# A minibinder against an actinomycete DUF4286 family protein

This site on a DUF4286 family protein from Actinomycetes posed a mixed chemical problem. A helix carried hydrophobic side chains next to positively charged arginines, and a neighbouring strand and loop offered both nonpolar surface and polar backbone groups.

Target sequence: MARYLQLVETVPFAGAEAEFNCWYDEVHIPQVLTMPGFLTGQRFRLVGEDPSSVPHYLAAYEIATDDIAETFRTIRDTGPLRTKSPAIDVARSIVRMYEALGPRFTRLGGQEHSAELFPD

Starting binder: QIFEIDEDEDPEEAAEELVEEFAEENGLSEEQKERLLEVVKEFVKENPGNFALYLFYENDDFLIIQLSNNIYLHIEKADGEIYFVPLF

Co-folded model of the target and the binder:
């Protein structure tokens, strides 16, 4: 089964950040994760932006499927049924779909337990 | 690829040229090209400025074209049906 990463960069309208985040977390991600093959979703905020500008956000979805074409058809067919929000500036959104090239690399090495700092 | 429309260009003429090139490169039928052109011409009238025709995804049965950051078109190859696709 092949793995994919869908990245969605979005920006709220000025003054609508709280509504945008609430909709994204409580409504949008749950709806996206109902699609077959969407395994996880996690949200991020762009680091180092000008504090006077509206923040950029990222949603990252891990997808596993043997048929990415069918995934695109599902996105197409279910998209009109997903709840929309007036808080998102859709014109500034960016979507990318990437295929995983291989395994997830992890750090090698054990965890050290600081027993001296926090005994039982 | 990103295609930019110069201030001195007629947007509809630019759209015709870009769609013709895109259709040839991607093997679109004449009917598919004509339907795509109709959609793109309406898009440029309502969204003056830069637009793009990117091939976002293709297989034997359909393709997905990106017009702008938030506008994607799904084109079925068998019958030329075009759908606007919200990818998120």
């Amino acid at each position: 089964m092949a793995r994919y990463l869908q990245l969605v960069e979005t920006v709220p309208f000025a003054g609508a950040e709280a509504e945008f985040n609430c909709w994204y977390d409580e409504v949008h991600i749950p709806q996206v994760l109902t699609m077959p093959g969407f395994l996880t979703g996690q949200r991020f905020r762009l680091v180092g932006e000008d504090p006077s500008s509206v923040p950029h956000y990222l949603a990252a979805y891990e997808i596993a499927t043997d048929d990415i074409a069918e995934t695109f058809r599902t996105i197409r067919d279910t998209g009109p049924l997903r709840t929309k929000s007036p808080a998102i500036d859709v014109a500034r959104s960016i979507v990318r779909m990437y295929e995983a090239l291989g395994p997830r690399f992890t750090r090698l090495g054990g965890q050290e337990h600081s027993a001296e700092l926090f005994p039982d | 690829q990103i295609f930019e429309i110069d201030e001195d260009e007629d947007p509809e003429e630019a759209a015709e040229e870009l769609v013709e090139e895109f259709a040839e490169e991607n093997g679109l039928s004449e009917e598919q090209k004509e339907r795509l052109l109709e959609v793109v011409k309406e898009f440029v009238k309502e969204n003056p400025g830069n637009f793009a025709l990117y091939l976002f995804y293709e297989n034997d049965d359909f393709l997905i074209i990106q017009l702008s950051n938030n506008i994607y078109l799904h084109i079925e190859k068998a019958d030329g049906e075009i759908y606007f696709v919200p990818l998120f």

All structures and binding effects described here were computed, and none was measured. Substitutions always refer to the binder, and each mutant was compared with the working design, the best one up to that point.

## The helix face and its flanks

Tyr57His+Phe62Val replaced two aromatics on adjacent binder strands. Tyr57 had rested on target Ile68, Ala69 and Phe72, and Phe62 on target Ala69, Phe72 and Arg73. The result was a large predicted gain, and this became the working design. His57 kept only target Ile68, and Val62 grazed the helix. Elsewhere, binder Phe56 reached target Met97, and binder Asn69 formed a backbone hydrogen bond with target Val95. The smaller side chains may have let the binder settle against the target strand.

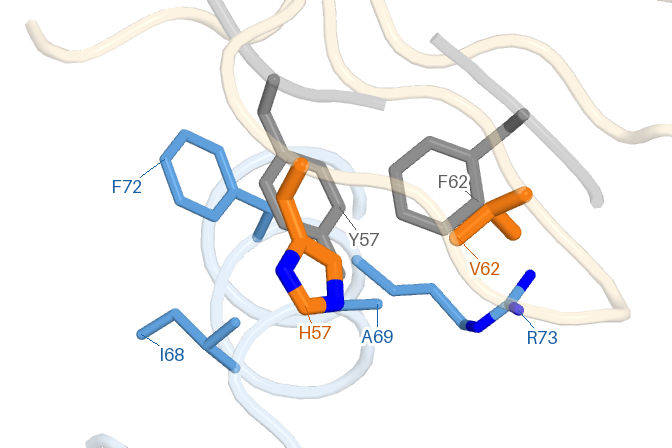
Tyr57His+Phe62Val beside target Ile68, Ala69, Phe72 and Arg73, with old side chains gray, new ones orange and target residues blue. Each close-up shows one of several predicted models, with close polar atoms joined by dashes; a bond that most other predictions lack is treated as absent in the text.

Gln32Leu+Asn70Gln paired a helix position lacking steady target contact with a loop residue that hydrogen-bonded to target Ser93 and the Val90 backbone. It was predicted to be tolerated, but was not adopted. Gln70 bonded to the backbone of target Val90, Ala91 and Ser93, while binder Pro86 lost its backbone bond to target Arg82. The longer amide apparently served much the same purpose.

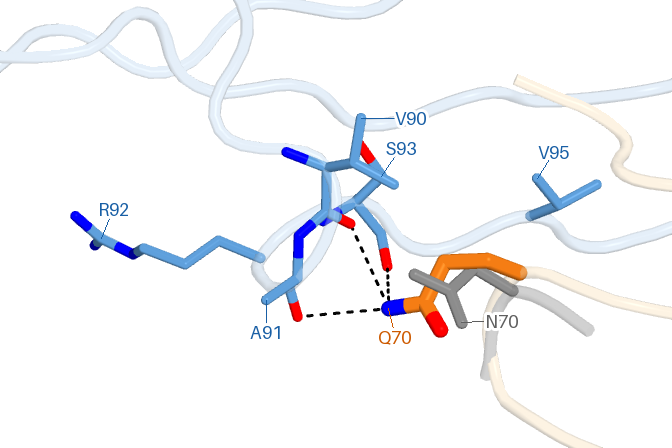
Asn70Gln beside target Val90, Ala91 and Ser93.

Val85Trp+Pro86Tyr altered the fourth strand, where Val85 touched target Phe72, Ile75 and Arg76, and Pro86 met target Arg76 and Arg82. Predicted binding hardly changed, and the working design stood. Trp85 kept the same partners and Tyr86 kept the backbone bond, suggesting room for bulk but little reward.

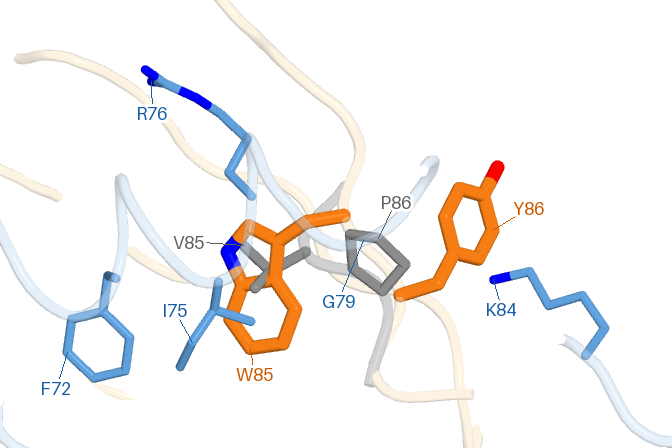
Val85Trp+Pro86Tyr near target Phe72, Ile75 and Arg76.

Asn69Leu+Leu87Glu changed two loop residues: Asn69 lay against target Ile94 and bonded to Val95, which binder Leu87 also touched. A large predicted loss followed, with no reliable model of the complex. Placing a carboxylate against valine was one plausible cause.

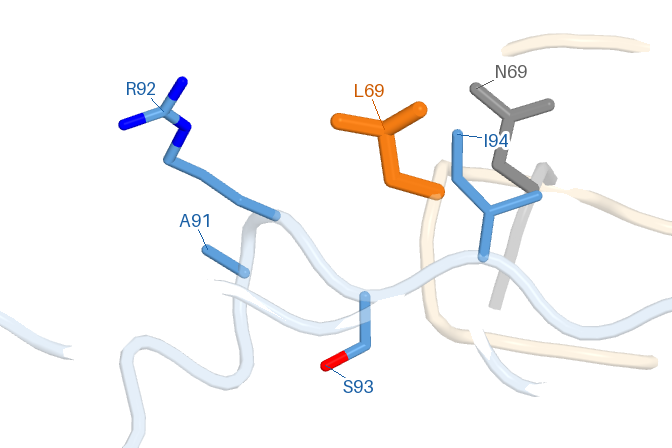
Asn69Leu near target Ser93 and Ile94.

## The arginine pair and the fourth strand

In Glu76Lys+Tyr83Trp, the original glutamate formed salt bridges with target Arg73 and Arg76, and the tyrosine leaned on the latter. The pair was predicted to be severely damaging, and the binder could not be placed with confidence. Lysine facing two arginines probably turned attraction into repulsion.

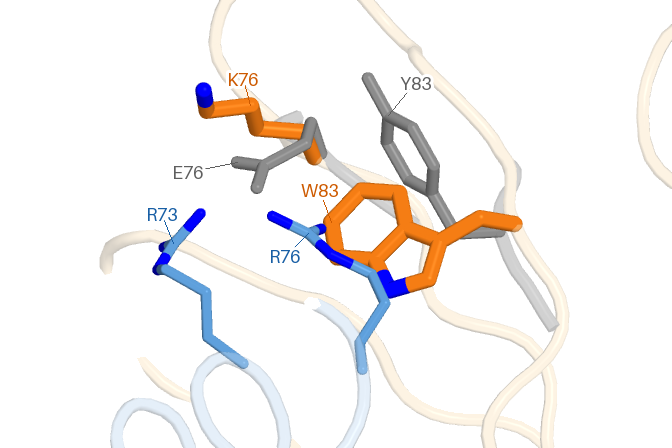
Glu76Lys+Tyr83Trp laid onto the earlier design's pose, with target Arg73 and Arg76.

Ile64Gln+Tyr83Glu put polar side chains where Ile64 had touched target Phe72 and Tyr83 had touched target Arg76. This too gave a large predicted loss and an uncertain arrangement. Any attraction to the arginine seemingly failed to offset the lost nonpolar packing.

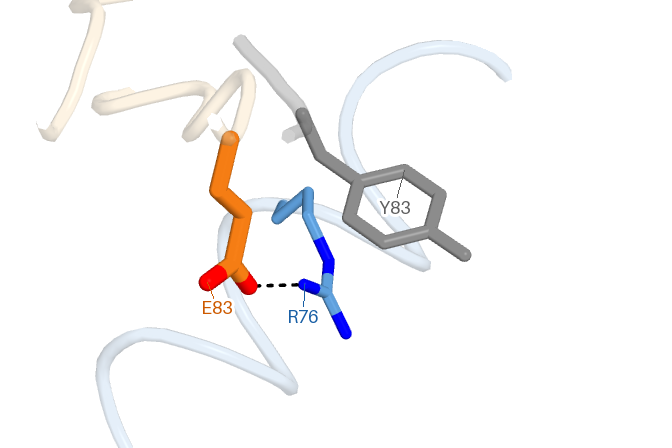
Tyr83Glu beside target Arg76.

Phe84Leu+Leu87Ala shortened one residue that skimmed target Arg76 and another that sat on target Val95. The predicted loss was large. Leu84 remained peripheral, Ala87 scarcely reached the valine, and the bond to target Arg82 disappeared. Reduced packing at position 87 seemed the likelier cause.

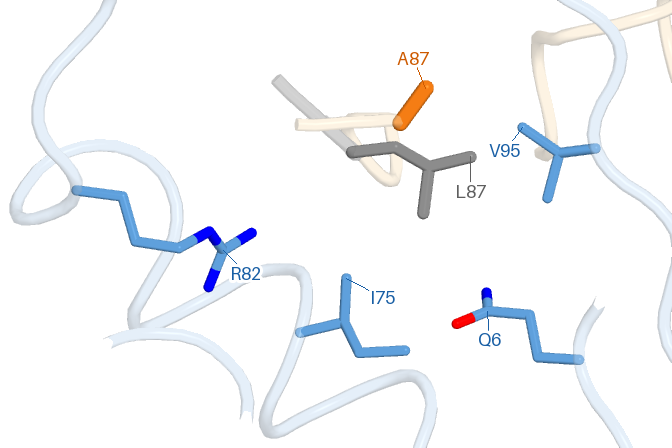
Leu87Ala among target Gln6, Ile75, Arg82 and Val95.

## The position 70 loop and neighbouring strands

His57Trp+Asn70Trp replaced the histidine on target Ile68 and the asparagine bonded to target Val90 and Ser93. It was predicted to be damaging. Trp57 added contact with target Phe72, but Trp70 only rested on target Val90. The added surface may not have repaid the missing hydrogen bonds.

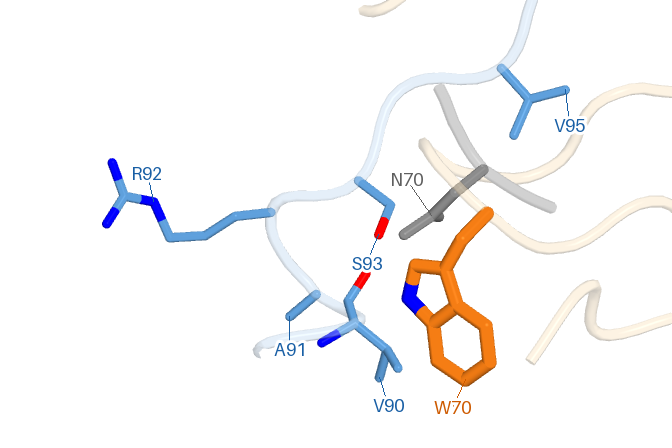
Asn70Trp near target Val90 and Ser93.

Asn59Leu+Asn70Tyr removed the same loop amide along with Asn59, which brushed target Asp67 and Ala69. A large predicted loss resulted, leaving no trustworthy contacts to inspect. An aromatic ring may again have suited the polar backbone poorly.

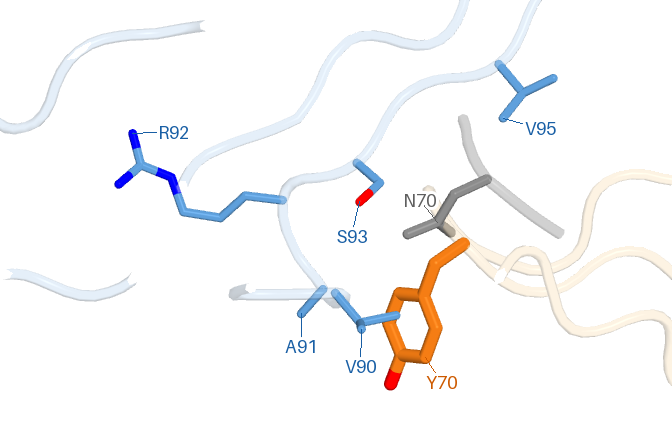
Asn70Tyr beside target Val90, Ala91 and Ser93.

Asn70Lys+Glu76His changed both that hydrogen-bonding loop residue and the glutamate between the target arginines. The mutant was predicted to be strongly damaging and had no well-defined binding mode. Histidine could not supply the negative charge, though either substitution might have been responsible.

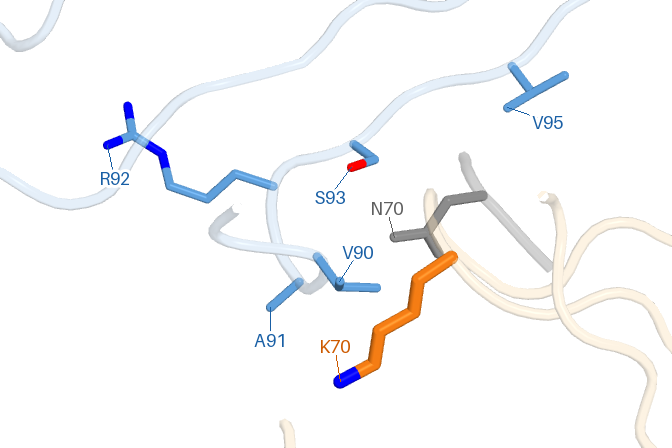
Asn70Lys near target Val90, Arg92 and Ser93.

Asn70Gln+His74Leu lengthened the amide facing target Val90 and Ser93 and replaced a third-strand histidine lying on target Arg73. It brought a predicted gain and became the working design. Gln70 bonded to the backbone of target Ala91 and Ser93, while Leu74 touched target Phe72 as well as Arg73. Since Gln70 had appeared earlier in a neutral mutant, leucine's added hydrophobic packing was the likelier contributor, although it was never tested alone.

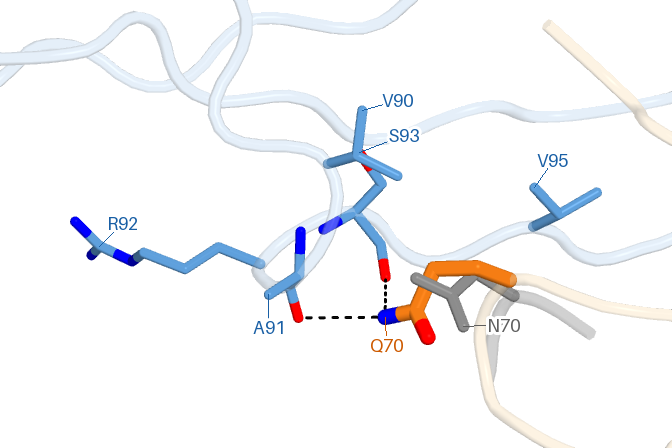
Asn70Gln with target Ala91, Arg92 and Ser93.

## The central sheet and the target strand

Ile64Val+Glu76Ala trimmed the isoleucine on target Ala69 and Phe72 and removed the carboxylate serving both arginines. The outcome was a large predicted loss, without a dependable complex. Losing two salt bridges probably mattered more than losing one carbon.

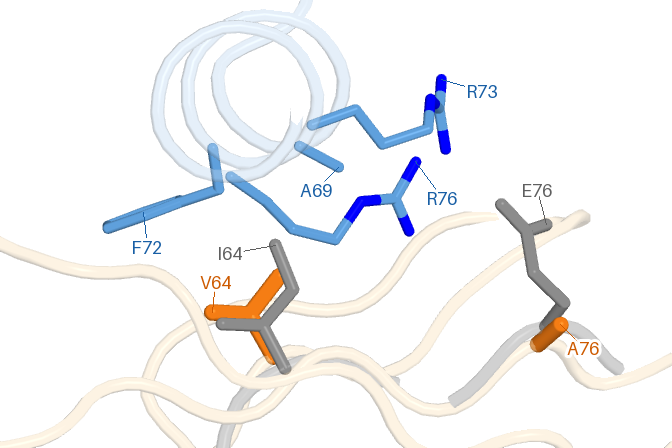
Ile64Val+Glu76Ala facing target Ala69, Phe72, Arg73 and Arg76.

Asn69Met+Tyr72Met replaced the asparagine beside target Ile94 and Val95 and the binder tyrosine on target Phe72. It was predicted to be damaging. Both methionines kept those contacts, and only binder Leu87's contact with target Ile75 vanished, so the contacts explained little.

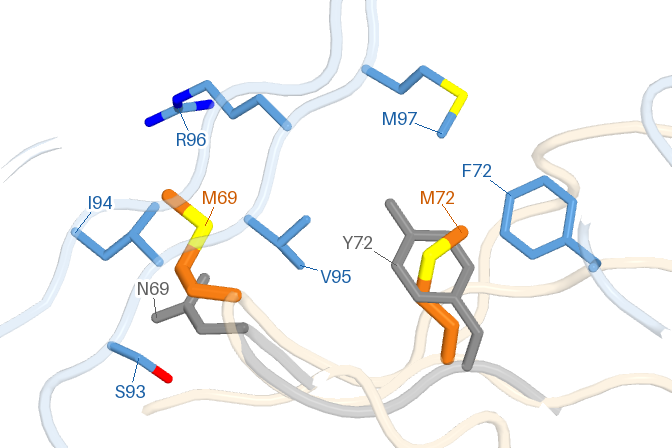
Asn69Met+Tyr72Met near target Phe72, Ile94 and Val95.

Asp61Ala+Glu76Gln neutralized two acids, the first barely reaching target Arg73 and the second bridging both arginines. The predicted loss was again large, and the binder's position was unresolved. Glutamine has nearly the shape of glutamate, which pointed to charge as the important property.

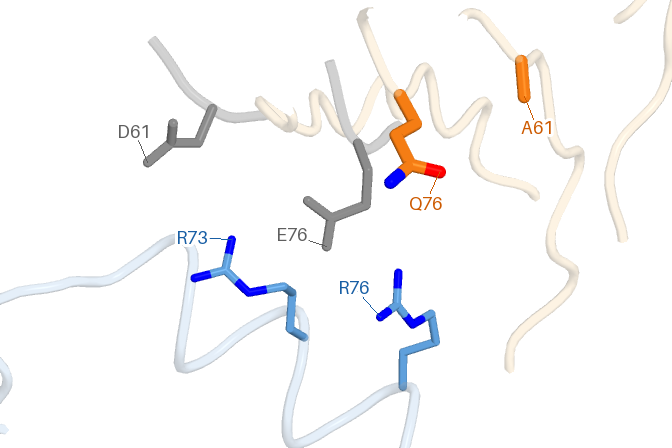
Asp61Ala+Glu76Gln beside target Arg73 and Arg76.

Asn69His+Leu74Lys altered the contact with target Ile94 and Val95 and the leucine on target Phe72 and Arg73. It was predicted to be highly damaging, and no convincing complex emerged. Lysine would have put positive charge beside an arginine, a plausible penalty.

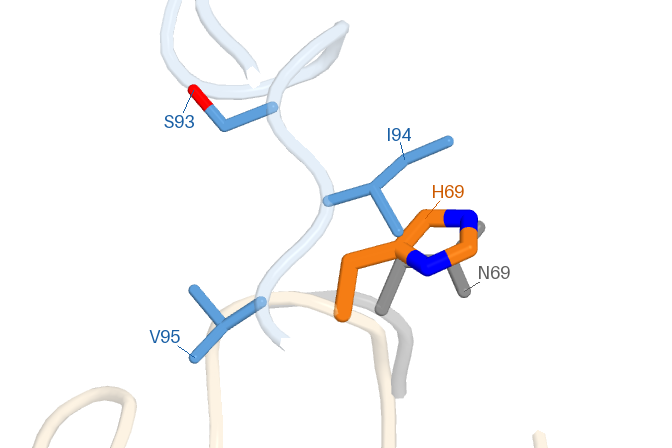
Asn69His laid onto the earlier design's pose, with target Ser93, Ile94 and Val95.

Phe56Gly+Asn59Lys removed a first-strand ring spanning target Phe72 and Met97 and changed the asparagine near target Asp67 and Ala69. A large predicted loss followed. Gly56 made no lasting contact and Lys59 only grazed target Asp66. New hydrogen bonds elsewhere apparently could not replace the ring's packing, and glycine may also have loosened the strand.

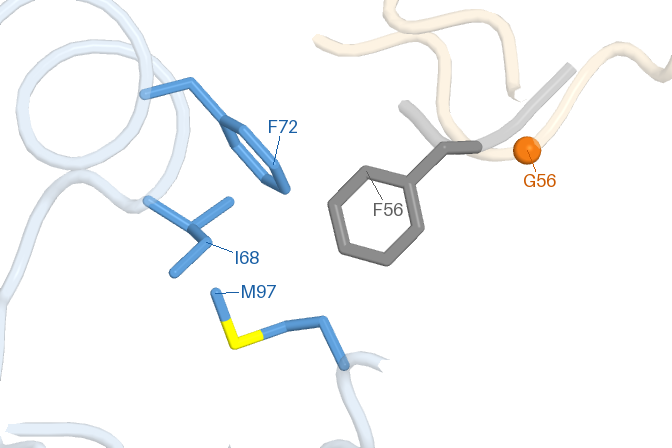
Phe56Gly beside target Ile68, Phe72 and Met97.

## The third strand and the contact loops

Tyr72Ser+Leu87Met shrank the tyrosine on target Phe72 and replaced the leucine on target Ile75 and Val95. The pair was predicted to be advantageous and was carried forward. Ser72 still touched target Phe72, and Met87 now reached that ring while keeping leucine's partners, although the bond to target Arg82 was lost. The small serine may have made room for the flexible methionine.

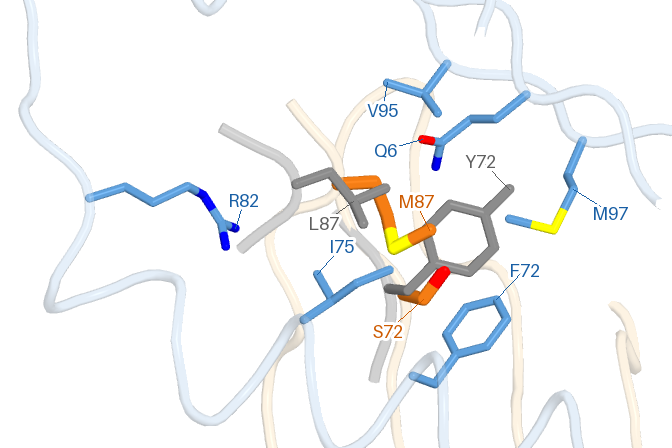
Tyr72Ser+Leu87Met among target Phe72, Ile75 and Val95.

Asn69Ile+Gln70Glu changed neighbours that hydrogen-bonded to the target backbone, the first at Val95 and the second at Ala91 and Ser93. This produced a large predicted loss. Ile69 lay along target Ser93 to Val95 and Glu70 touched target Val90, but those bonds were gone. Glutamate cannot donate a hydrogen bond to a carbonyl, and branched isoleucine may have distorted the loop.

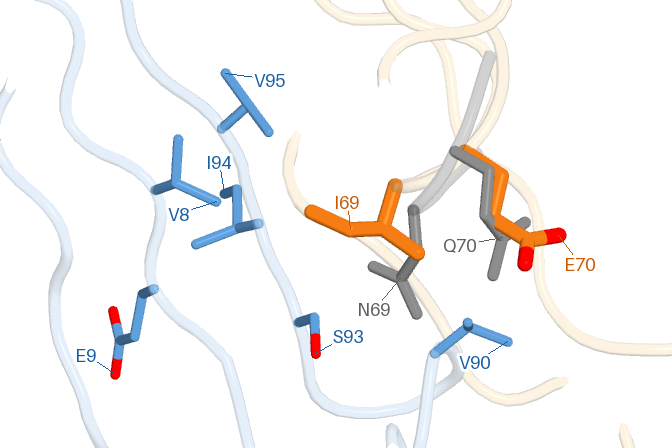
Asn69Ile+Gln70Glu near target Val90, Ser93, Ile94 and Val95, with the old binder laid onto the new pose.

Gln70Met+Glu76Asn replaced the amide bonded to target Ala91 and Ser93 and the acid paired with the arginines. It was predicted to be severely damaging. Met70 spread across target Val8, Val90 and Ser93 to Val95, while Asn76 had no steady partner. The broader packing seemingly could not make up for the salt bridges.

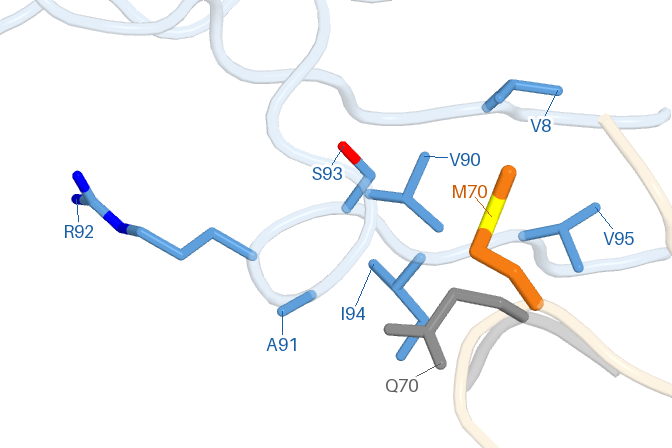
Gln70Met among target Val8, Val90, Ser93 and Val95.

## The whole interface

The best design carried Tyr57His+Phe62Val+Asn70Gln+Tyr72Ser+His74Leu+Leu87Met. It was a large predicted gain over the start and had a confidently modelled interface.

Final binder: QIFEIDEDEDPEEAAEELVEEFAEENGLSEEQKERLLEVVKEFVKENPGNFALYLFHENDDVLIIQLSNQISLLIEKADGEIYFVPMF

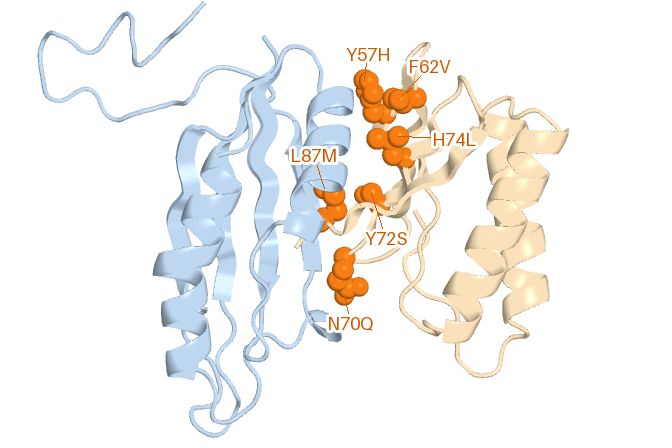
The final complex, with the target pale blue, the binder pale orange and side chains differing from the start as orange spheres.

Because substitutions came in pairs, preferences at single positions remained inferences. The predictions most consistently favored an acid at binder position 76, facing target Arg73 and Arg76: every mutant that replaced this glutamate suffered a large loss. Around target Phe72 they favored hydrophobic packing from binder Phe56, Ile64, Leu74 and Met87, with binder Tyr83 and Val85 against target Arg76. Smaller residues at binder positions 57, 62 and 72 fared better than the original aromatics.

Along the target strand and loop, the predictions favored binder Asn69 with its backbone bond to target Val95, and a neutral amide at binder position 70. They argued against aromatic or charged residues at 70, positive charge facing the arginines, and stripping away or polarizing the hydrophobic side chains at binder positions 56, 64, 74 and 87.